The binder covered a surface of 2-C-methyl-D-erythritol 4-phosphate cytidylyltransferase from a Deltaproteobacteria bacterium, made up of the first strand of the target chain, the loop and helix that follow it, and a second loop nearby.

Target sequence: MIHDGARPFVSPALIERCIESADRNGAVVVGLPVQDTIKVVSDDHRVLSTPDRKAIWEIQTPQAFRRELIVKAHDRAVREGFTATDDAMLVEQMGKPVWVIDGEKTNMKITMPEDLWLAEAMIREGRIP

Starting sequence of the 77-residue minibinder: MIVIILPAAMGMVQYRTASTFVDTLAKRNEDFILIVYTDFLDEIARMIDERFGPKYGLKTEIDEKEGKVIFRYRKHN

Predicted structure:
């Protein structure tokens, strides 16, 4: 299981769902459908299309894999010289399915001091434990 | 056996993350290894060990060369 350490509010329930799904399905990521409308834009800043945002997900962590599957994915990547943004992409490049489970809005990434202030407010309001 | 990897991040934020994984996985009573990459090796190791070492029998190791702390849990009978 790979988890971004900058996501300190991951819930025990989400961790358990991730483990169970990876055991059942081999490879799982956590995500939420995007809330904002997404536009595909050309290099000269013209709008090309508006994809269906229900089909576009913002990916969180954890990401979980059966050991044999992720080991094979990494071995293939080294042999063929692939690079990827995450481990799930390596599994996709092998032609194996990667499943998504529902994440949590409170499973936010803290990257800036402003994020800590927001996190403190959410804790104070009882929105996260 | 479950292996959890926390890549390098804002170091002290990782304490809460690591704590949640340790507590969740130890309650399942399954073997696990938690690997935390951090610039705060001594702080993370000490704080997790103080909180969960006696409670769960968690074993802690620091690997300064690789910049990581390793926490090991063994299933109890």
């Amino acid at each position: 299981m790979i988890h971004d350490g900058a996501r300190p509010f991951v819930s025990p329930a989400l961790i358990e769902r991730c483990i169970e799904s990876a055991d059942r399905n081999g490879a799982v990521v956590v995500g939420l459908p995007v809330q904002d409308t997404i536009k595909v834009v050309s290099d000269d800043h013209r709008v090309l299309s508006t994809p269906d945002r229900k089909a576009i997900w913002e990916i969180q962590t954890p990401q979980a894999f059966r050991r044999e599957l992720i080991v094979k994915a990494h071995d293939r990547a080294v042999r063929e010289g692939f690079t990827a943004t995450d481990d799930a992409m390596l599994v996709e490049q092998m032609g194996k399915p990667v499943w998504v489970i529902d994440g949590e809005k409170t499973n936010m990434k803290i990257t800036m001091p402003e994020d800590l202030w927001l996190a403190e407010a959410m804790i104070r309001e009882g929105r996260i434990p | 056996m479950i292996v959890i990897i926390l890549p390098a991040a804002m170091g002290m934020v990782q304490y809460r993350t690591a704590s949640t994984f340790v507590d969740t996985l130890a309650k399942r009573n399954e073997d696990f290894i938690l690997i935390v990459y951090t610039d705060f090796l001594d702080e993370i190791a000490r704080m997790i060990d103080e909180r969960f070492g006696p409670k769960y029998g968690l074993k802690t190791e620091i690997d300064e060369k690789e910049g990581k702390v390793i926490f090991r849990y063994r299933k109890h009978n």

The binder's first strand paired with target Met1 and His3 through backbone hydrogen bonds, while its first helix lay along the target from Gly5 to Ile19. All structures and binding effects described here, however reasonable they seem, were computed and not measured. Each variant was compared with the parent sequence, meaning the best design up to that point.

The first variant had glutamate in place of Ile5, which paired with the target strand, and arginine in place of Phe21, which rested against target Met1, His3 and Ile15. Computed binding went down sharply. No reliable complex was obtained, possibly because two charges had entered largely nonpolar sites.

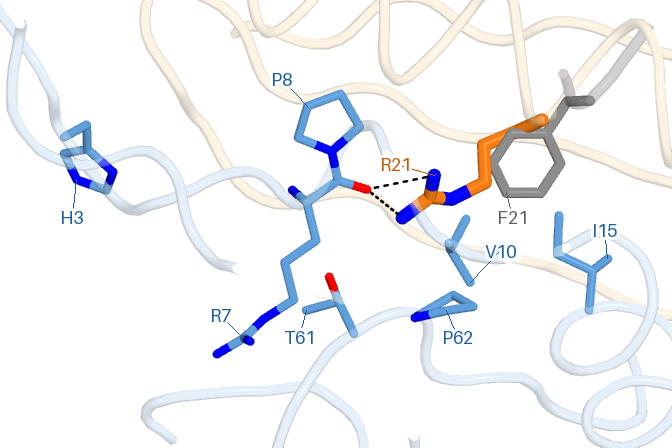
Arginine (orange) in place of binder Phe21 (gray), with target residues including His3, Val10 and Ile15 in blue. Each close-up shows one of several predicted models, with close polar atoms joined by dashes; some don't hold up in repeat predictions, and the text doesn't count them.

Valine in place of Thr17, which hydrogen-bonded to the backbone of target Gly5, was combined with tryptophan in place of Phe21. The pair was predicted to be damaging, and the binder's placement became uncertain. Valine lacks the hydroxyl for that bond, and tryptophan may have been too bulky.

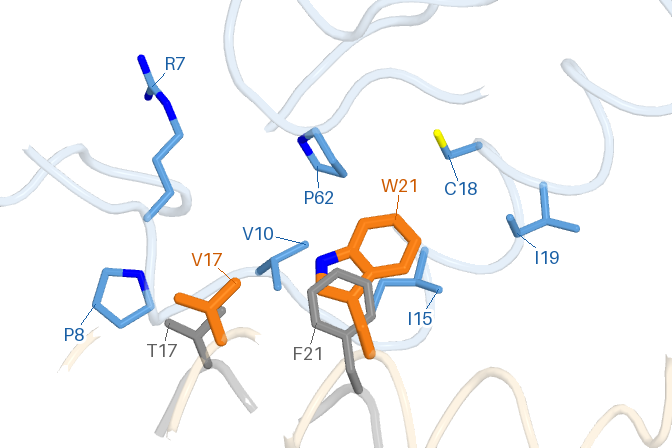
Tryptophan and valine in place of binder Phe21 and Thr17, with target Pro8, Val10 and Ile15.

Another variant carried leucine in place of Phe21 and serine in place of Thr24, a residue that touched target Pro12 and Ile15. Computed binding fell, leaving no dependable model of the contacts. Both new side chains are smaller and may have covered the target helix less fully.

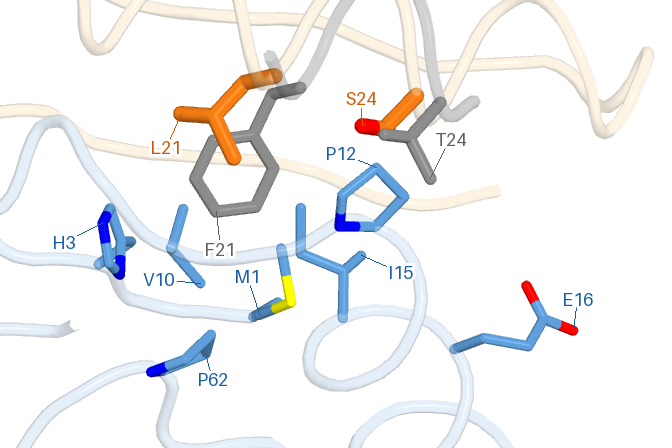
Leucine and serine in place of binder Phe21 and Thr24, with target His3, Pro12 and Ile15.

Asparagine in place of Gln14, which lay against target Gly5, came with tyrosine in place of Phe21. These mutations were predicted to be tolerated, without a gain, and the parent sequence was retained. Asn14 still met target Gly5, and Tyr21 kept the phenylalanine's contacts while adding a hydrogen bond to target His3. Elsewhere, binder Thr17 shifted its contacts and binder Arg28 lost target Ile19. A six-membered aromatic ring thus seemed to fit position 21 with or without a hydroxyl.

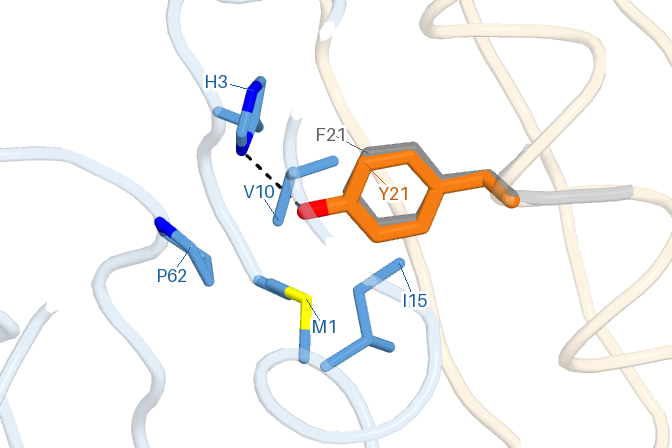
Tyrosine in place of binder Phe21, with target Met1, His3 and Ile15.

Phenylalanine was introduced in place of Met10, which contacted target Thr111, and isoleucine in place of Leu25, which only grazed target Ile15 and Ile19. Computed binding was essentially unchanged, and neither mutation was kept. Phe10 reached target Ile110 as well as Thr111, while Ile25 stayed peripheral. The added contact brought no evident benefit.

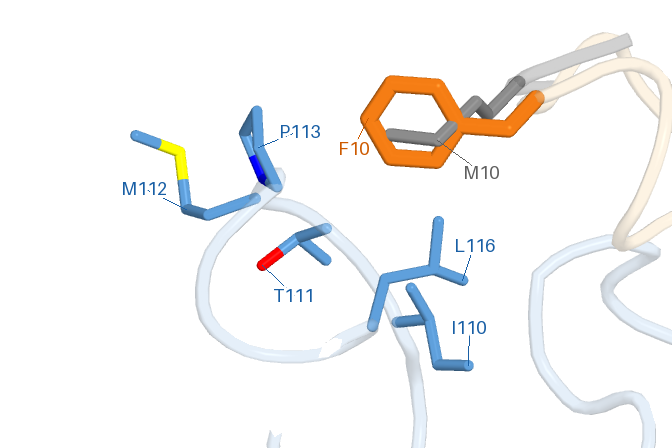
Phenylalanine in place of binder Met10, with target Ile110, Thr111 and Met112.

The next variant placed valine in place of Ile5, whose side chain met target Ile2, and isoleucine in place of Thr24, beside target Pro12 and Ile15. Computed binding went down, and the complex could not be modelled with confidence. A shorter side chain on the strand or a larger one on the helix could have disturbed the fit.

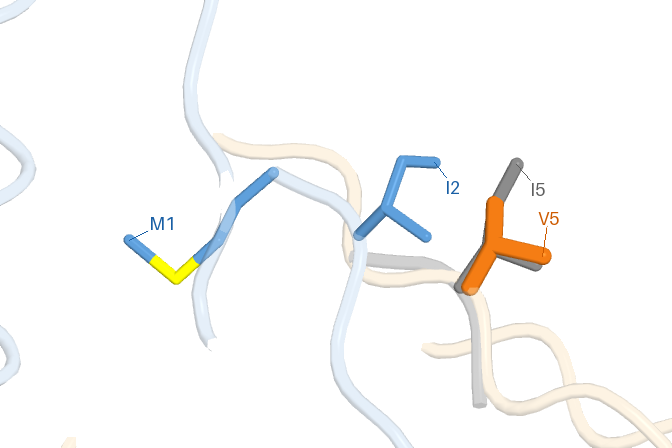
Valine in place of binder Ile5, with target Met1 and Ile2.

Alanine in place of binder Ile2, in marginal contact with target Ile19, was paired with valine in place of Phe21. This was predicted to be severely damaging, and no clear binding mode emerged. Valine was probably too short to span target Met1, His3 and Ile15, although alanine may also have weakened the binder's strand.

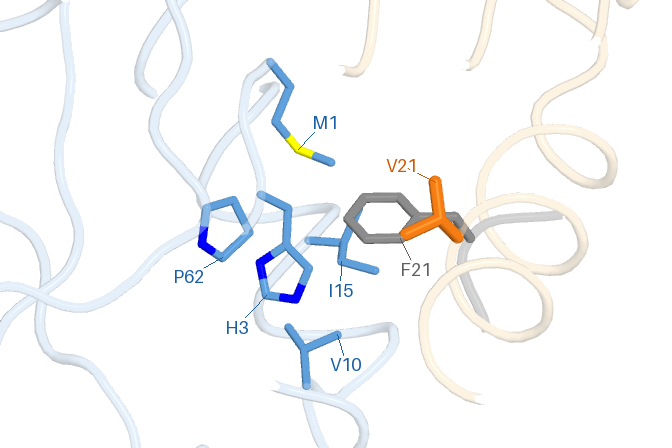
Valine in place of binder Phe21, with target Met1, His3 and Ile15.

Methionine in place of Phe21 and phenylalanine in place of Thr24 altered two residues that shared target Ile15. The result was a drop in computed binding, with no trustworthy contacts to inspect. A ring one helical turn away apparently could not substitute for the ring at position 21.

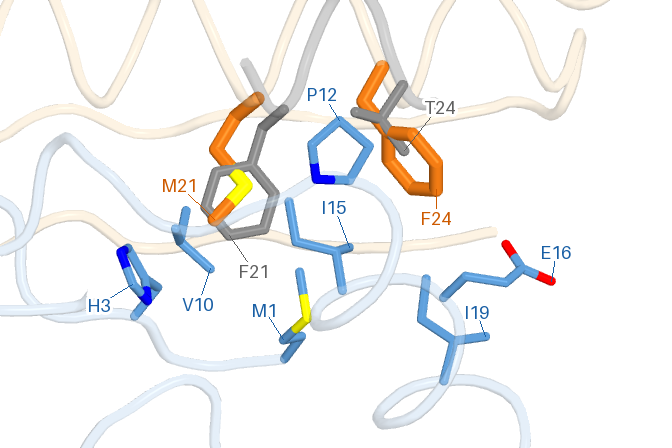
Methionine and phenylalanine in place of binder Phe21 and Thr24, with target His3, Pro12 and Ile15.

Glutamate in place of Thr20, which sat against target Val10 and Pro12, accompanied leucine in place of Phe21. Computed binding fell steeply, and the binder had no well-defined position. A carboxylate beside those nonpolar residues may have compounded the loss of the ring.

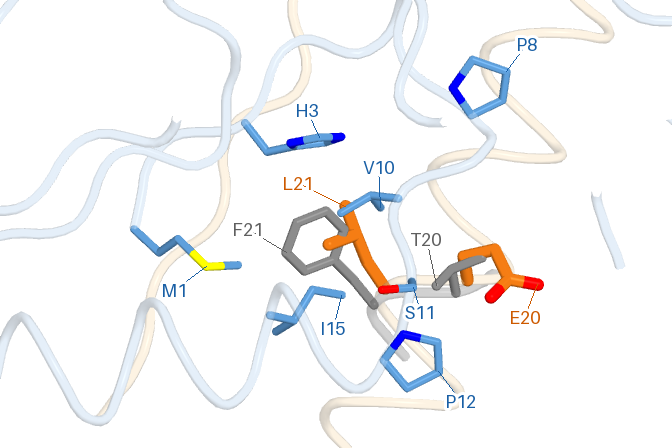
Glutamate and leucine in place of binder Thr20 and Phe21, with target Val10, Pro12 and Ile15.

At the same two sites, isoleucine in place of Thr20 was then tested with leucine in place of Phe21. The combination was predicted to be damaging, again without a reliable complex. The loss was smaller than in the preceding variant, which differed only at position 20, suggesting that this site accepted a nonpolar side chain more readily than an acidic one.

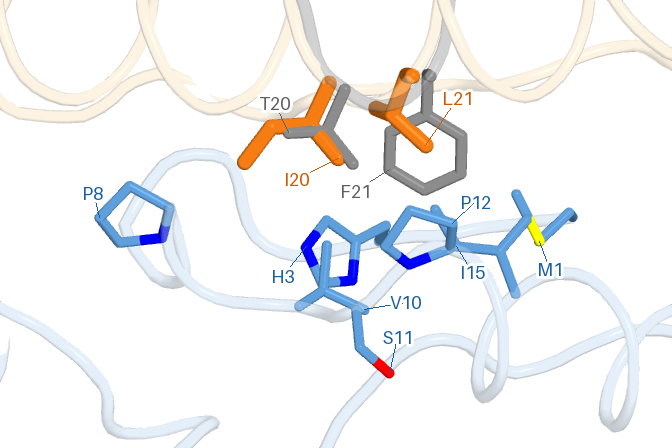
Isoleucine and leucine in place of binder Thr20 and Phe21, with target Val10, Pro12 and Ile15.

Isoleucine in place of Leu6 and valine in place of Phe21 changed two neighbours of target His3. Computed binding declined, and the new contacts could not be established. Lost packing around the histidine was a plausible cause, though the two effects could not be separated.

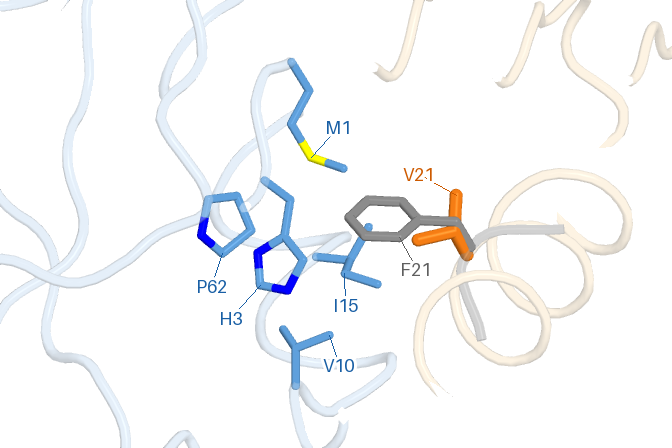
Valine in place of binder Phe21, with target His3, Val10 and Ile15.

Leucine in place of Pro7, which brushed target His3 and Gly5, was combined with threonine in place of Ile33, which had no consistent target contact. The pair was predicted to be tolerated but was not carried forward. Leu7 touched target Ile2 and formed backbone hydrogen bonds with target His3 and Gly5, probably helped by the amide hydrogen that proline lacks. Losses may have offset this gain, as binder Met10, Gln14 and Thr20 parted from target Thr111, Gly5 and Val10, respectively.

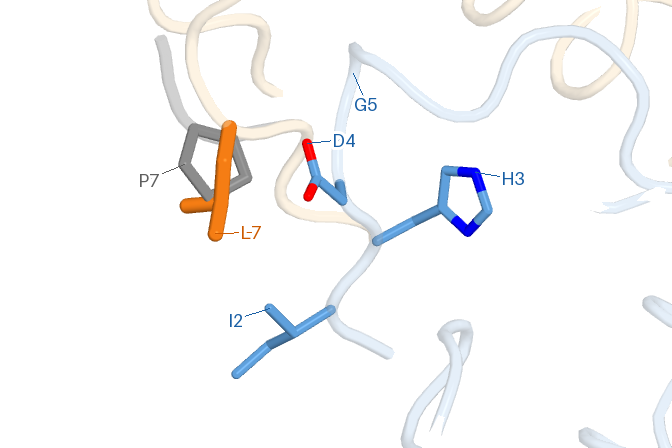
Leucine in place of binder Pro7, with target Ile2, His3 and Gly5.

Lysine in place of Pro7, near the end of the target strand, came with valine in place of Thr20, next to target Val10 and Pro12. Computed binding went up, and this variant became the parent sequence. Lys7 made the same contacts as Leu7 had, and Val20 rested on target Val10. Binder Thr17 gained target Pro8, while binder Met10 lost target Thr111. Longer strand pairing and a nonpolar partner for target Val10 may both have helped, but neither mutation was tested alone.

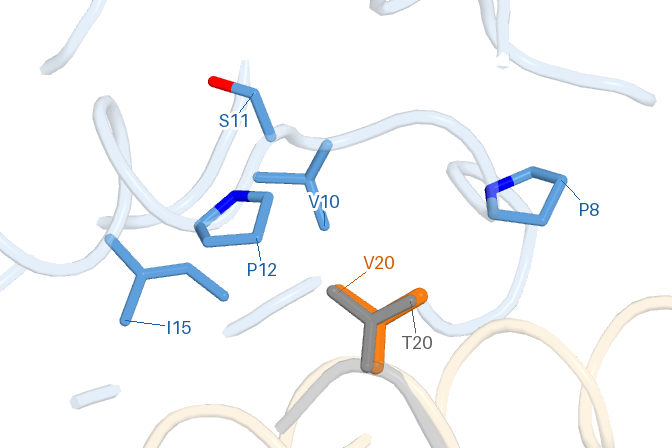
Valine in place of binder Thr20, with target Pro8, Val10 and Pro12.

The new parent received glycine in place of Ile4, which lightly touched target Met1, and arginine in place of Thr17, which contacted target Gly5 and Pro8. The mutations were predicted to be highly damaging, and no credible complex resulted. Glycine may have loosened the strand, and arginine was perhaps too long for a site so near the target backbone.

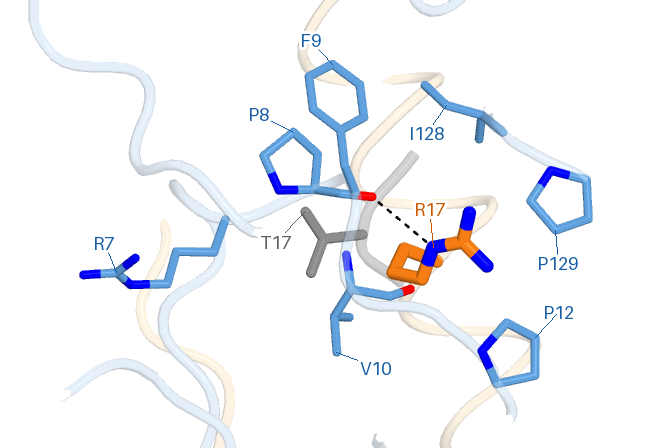
Arginine in place of binder Thr17, with target Arg7, Pro8 and Phe9.

Threonine was tried in place of Lys7, which lay on target Ile2, with glutamine in place of Val20, which lay on target Val10. Computed binding decreased. Thr7 kept the backbone pairing and added a hydrogen bond to target Gly5, and Gln20 bonded to the backbone of target Val10. Both packing contacts disappeared, however, and the new polar bonds apparently did not make up for them.

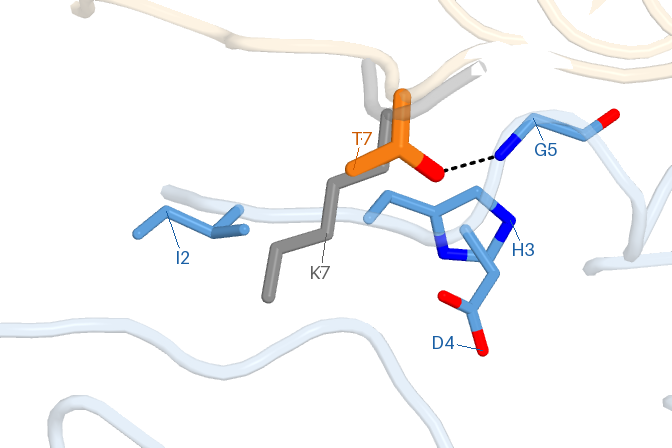
Threonine in place of binder Lys7, with target Ile2, His3 and Gly5.

Histidine in place of Lys7, the neighbour of target Ile2, was paired with isoleucine in place of Thr24, the neighbour of target Pro12 and Ile15. A large fall in computed binding followed. His7 preserved the backbone bonds but lost target Ile2, whereas Ile24 kept both of its partners. These modest differences did not explain the size of the effect.

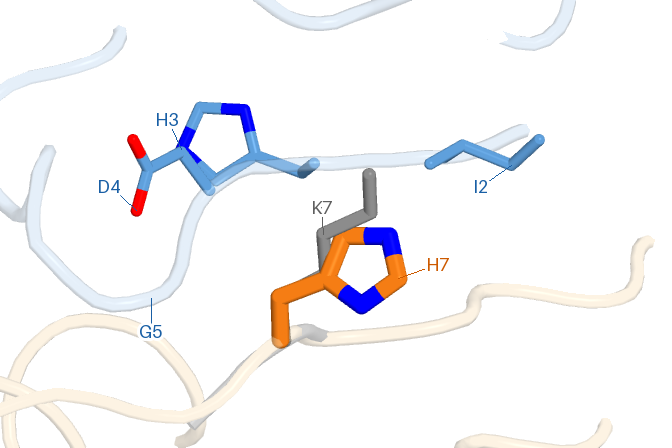
Histidine in place of binder Lys7, with target Ile2, His3 and Asp4.

Serine in place of Val13, which nestled among target Ala6, Pro8 and Ile110, accompanied isoleucine in place of Phe21, which in this parent touched target Met1, His3, Val10 and Ile15. The variant was predicted to be strongly damaging, and its binding mode was unresolved. Two hydrophobic clusters had probably been weakened at once.

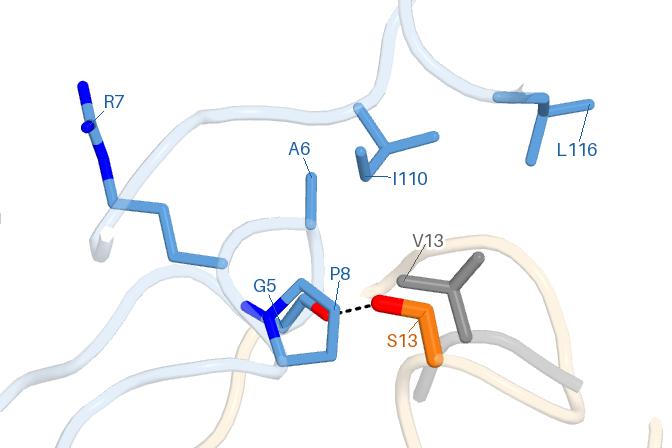
Serine in place of binder Val13, with target Ala6, Pro8 and Ile110.

Lysine in place of Leu6, which leaned on target His3, was combined with leucine in place of Met12, which made no lasting target contact. The pair was predicted to be highly advantageous and was adopted. Lys6 lay against target Ile2 and formed backbone hydrogen bonds with target His3 and Gly5, as Lys7 had done, while Leu12 remained off the interface. Binder Ile2 now paired with target Met1, and binder Val3 and Ile5 gave up their backbone bonds to it. Val3 instead packed against that methionine, binder Ile5 left target Ile2, and the binder's own Met1 reached target Ile19. The strand appeared to have slid by one residue into a more favorable register, although the gain could not be assigned to either mutation alone.

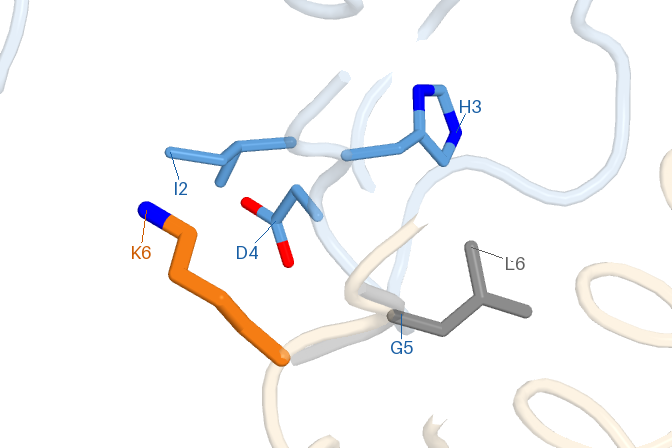
Lysine in place of binder Leu6, with target Ile2, His3, Asp4 and Gly5.

This last variant was the best overall, with a confidently modelled interface and computed binding far above that of the start. It carried lysines in place of Leu6 and Pro7, leucine in place of Met12 and valine in place of Thr20.

Final sequence: MIVIIKKAAMGLVQYRTASVFVDTLAKRNEDFILIVYTDFLDEIARMIDERFGPKYGLKTEIDEKEGKVIFRYRKHN

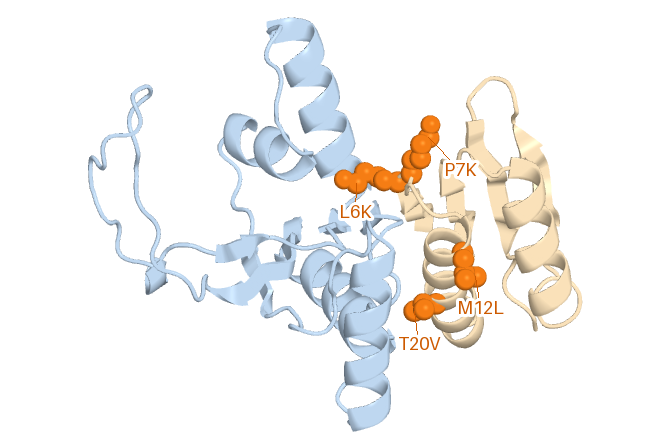
The final complex, with the target in pale blue, the binder in pale orange and the side chains that differ from the start as orange spheres.

The predictions favored a binder that paired a strand with the target backbone at Met1, His3 and Gly5. Binder Ile2, Ile4 and Lys6 supplied that pairing in the final design. At the end of the strand, both improved designs had no proline and laid a lysine, with its long aliphatic stem, against target Ile2. Variants with threonine or histidine in that role lost the contact and fared worse.

On the binder's helix, the predictions favored phenylalanine or tyrosine at position 21, facing target Met1, His3 and Ile15. Every variant with another residue there lost computed binding, though each also carried a second mutation. The best model surrounded this ring with compact side chains: Val13 against target Ala6, Pro8 and Ile110, Thr17 bonded to target Gly5, Val20 on target Val10, and Thr24 on target Pro12 and Ile15. Binder Arg28 added a salt bridge to target Glu16. Within the limits of paired mutations, the predictions argued against glycine or glutamate in the middle of the pairing strand, serine at position 13, glutamate or glutamine at position 20, and the tested replacements of the threonines at positions 17 and 24.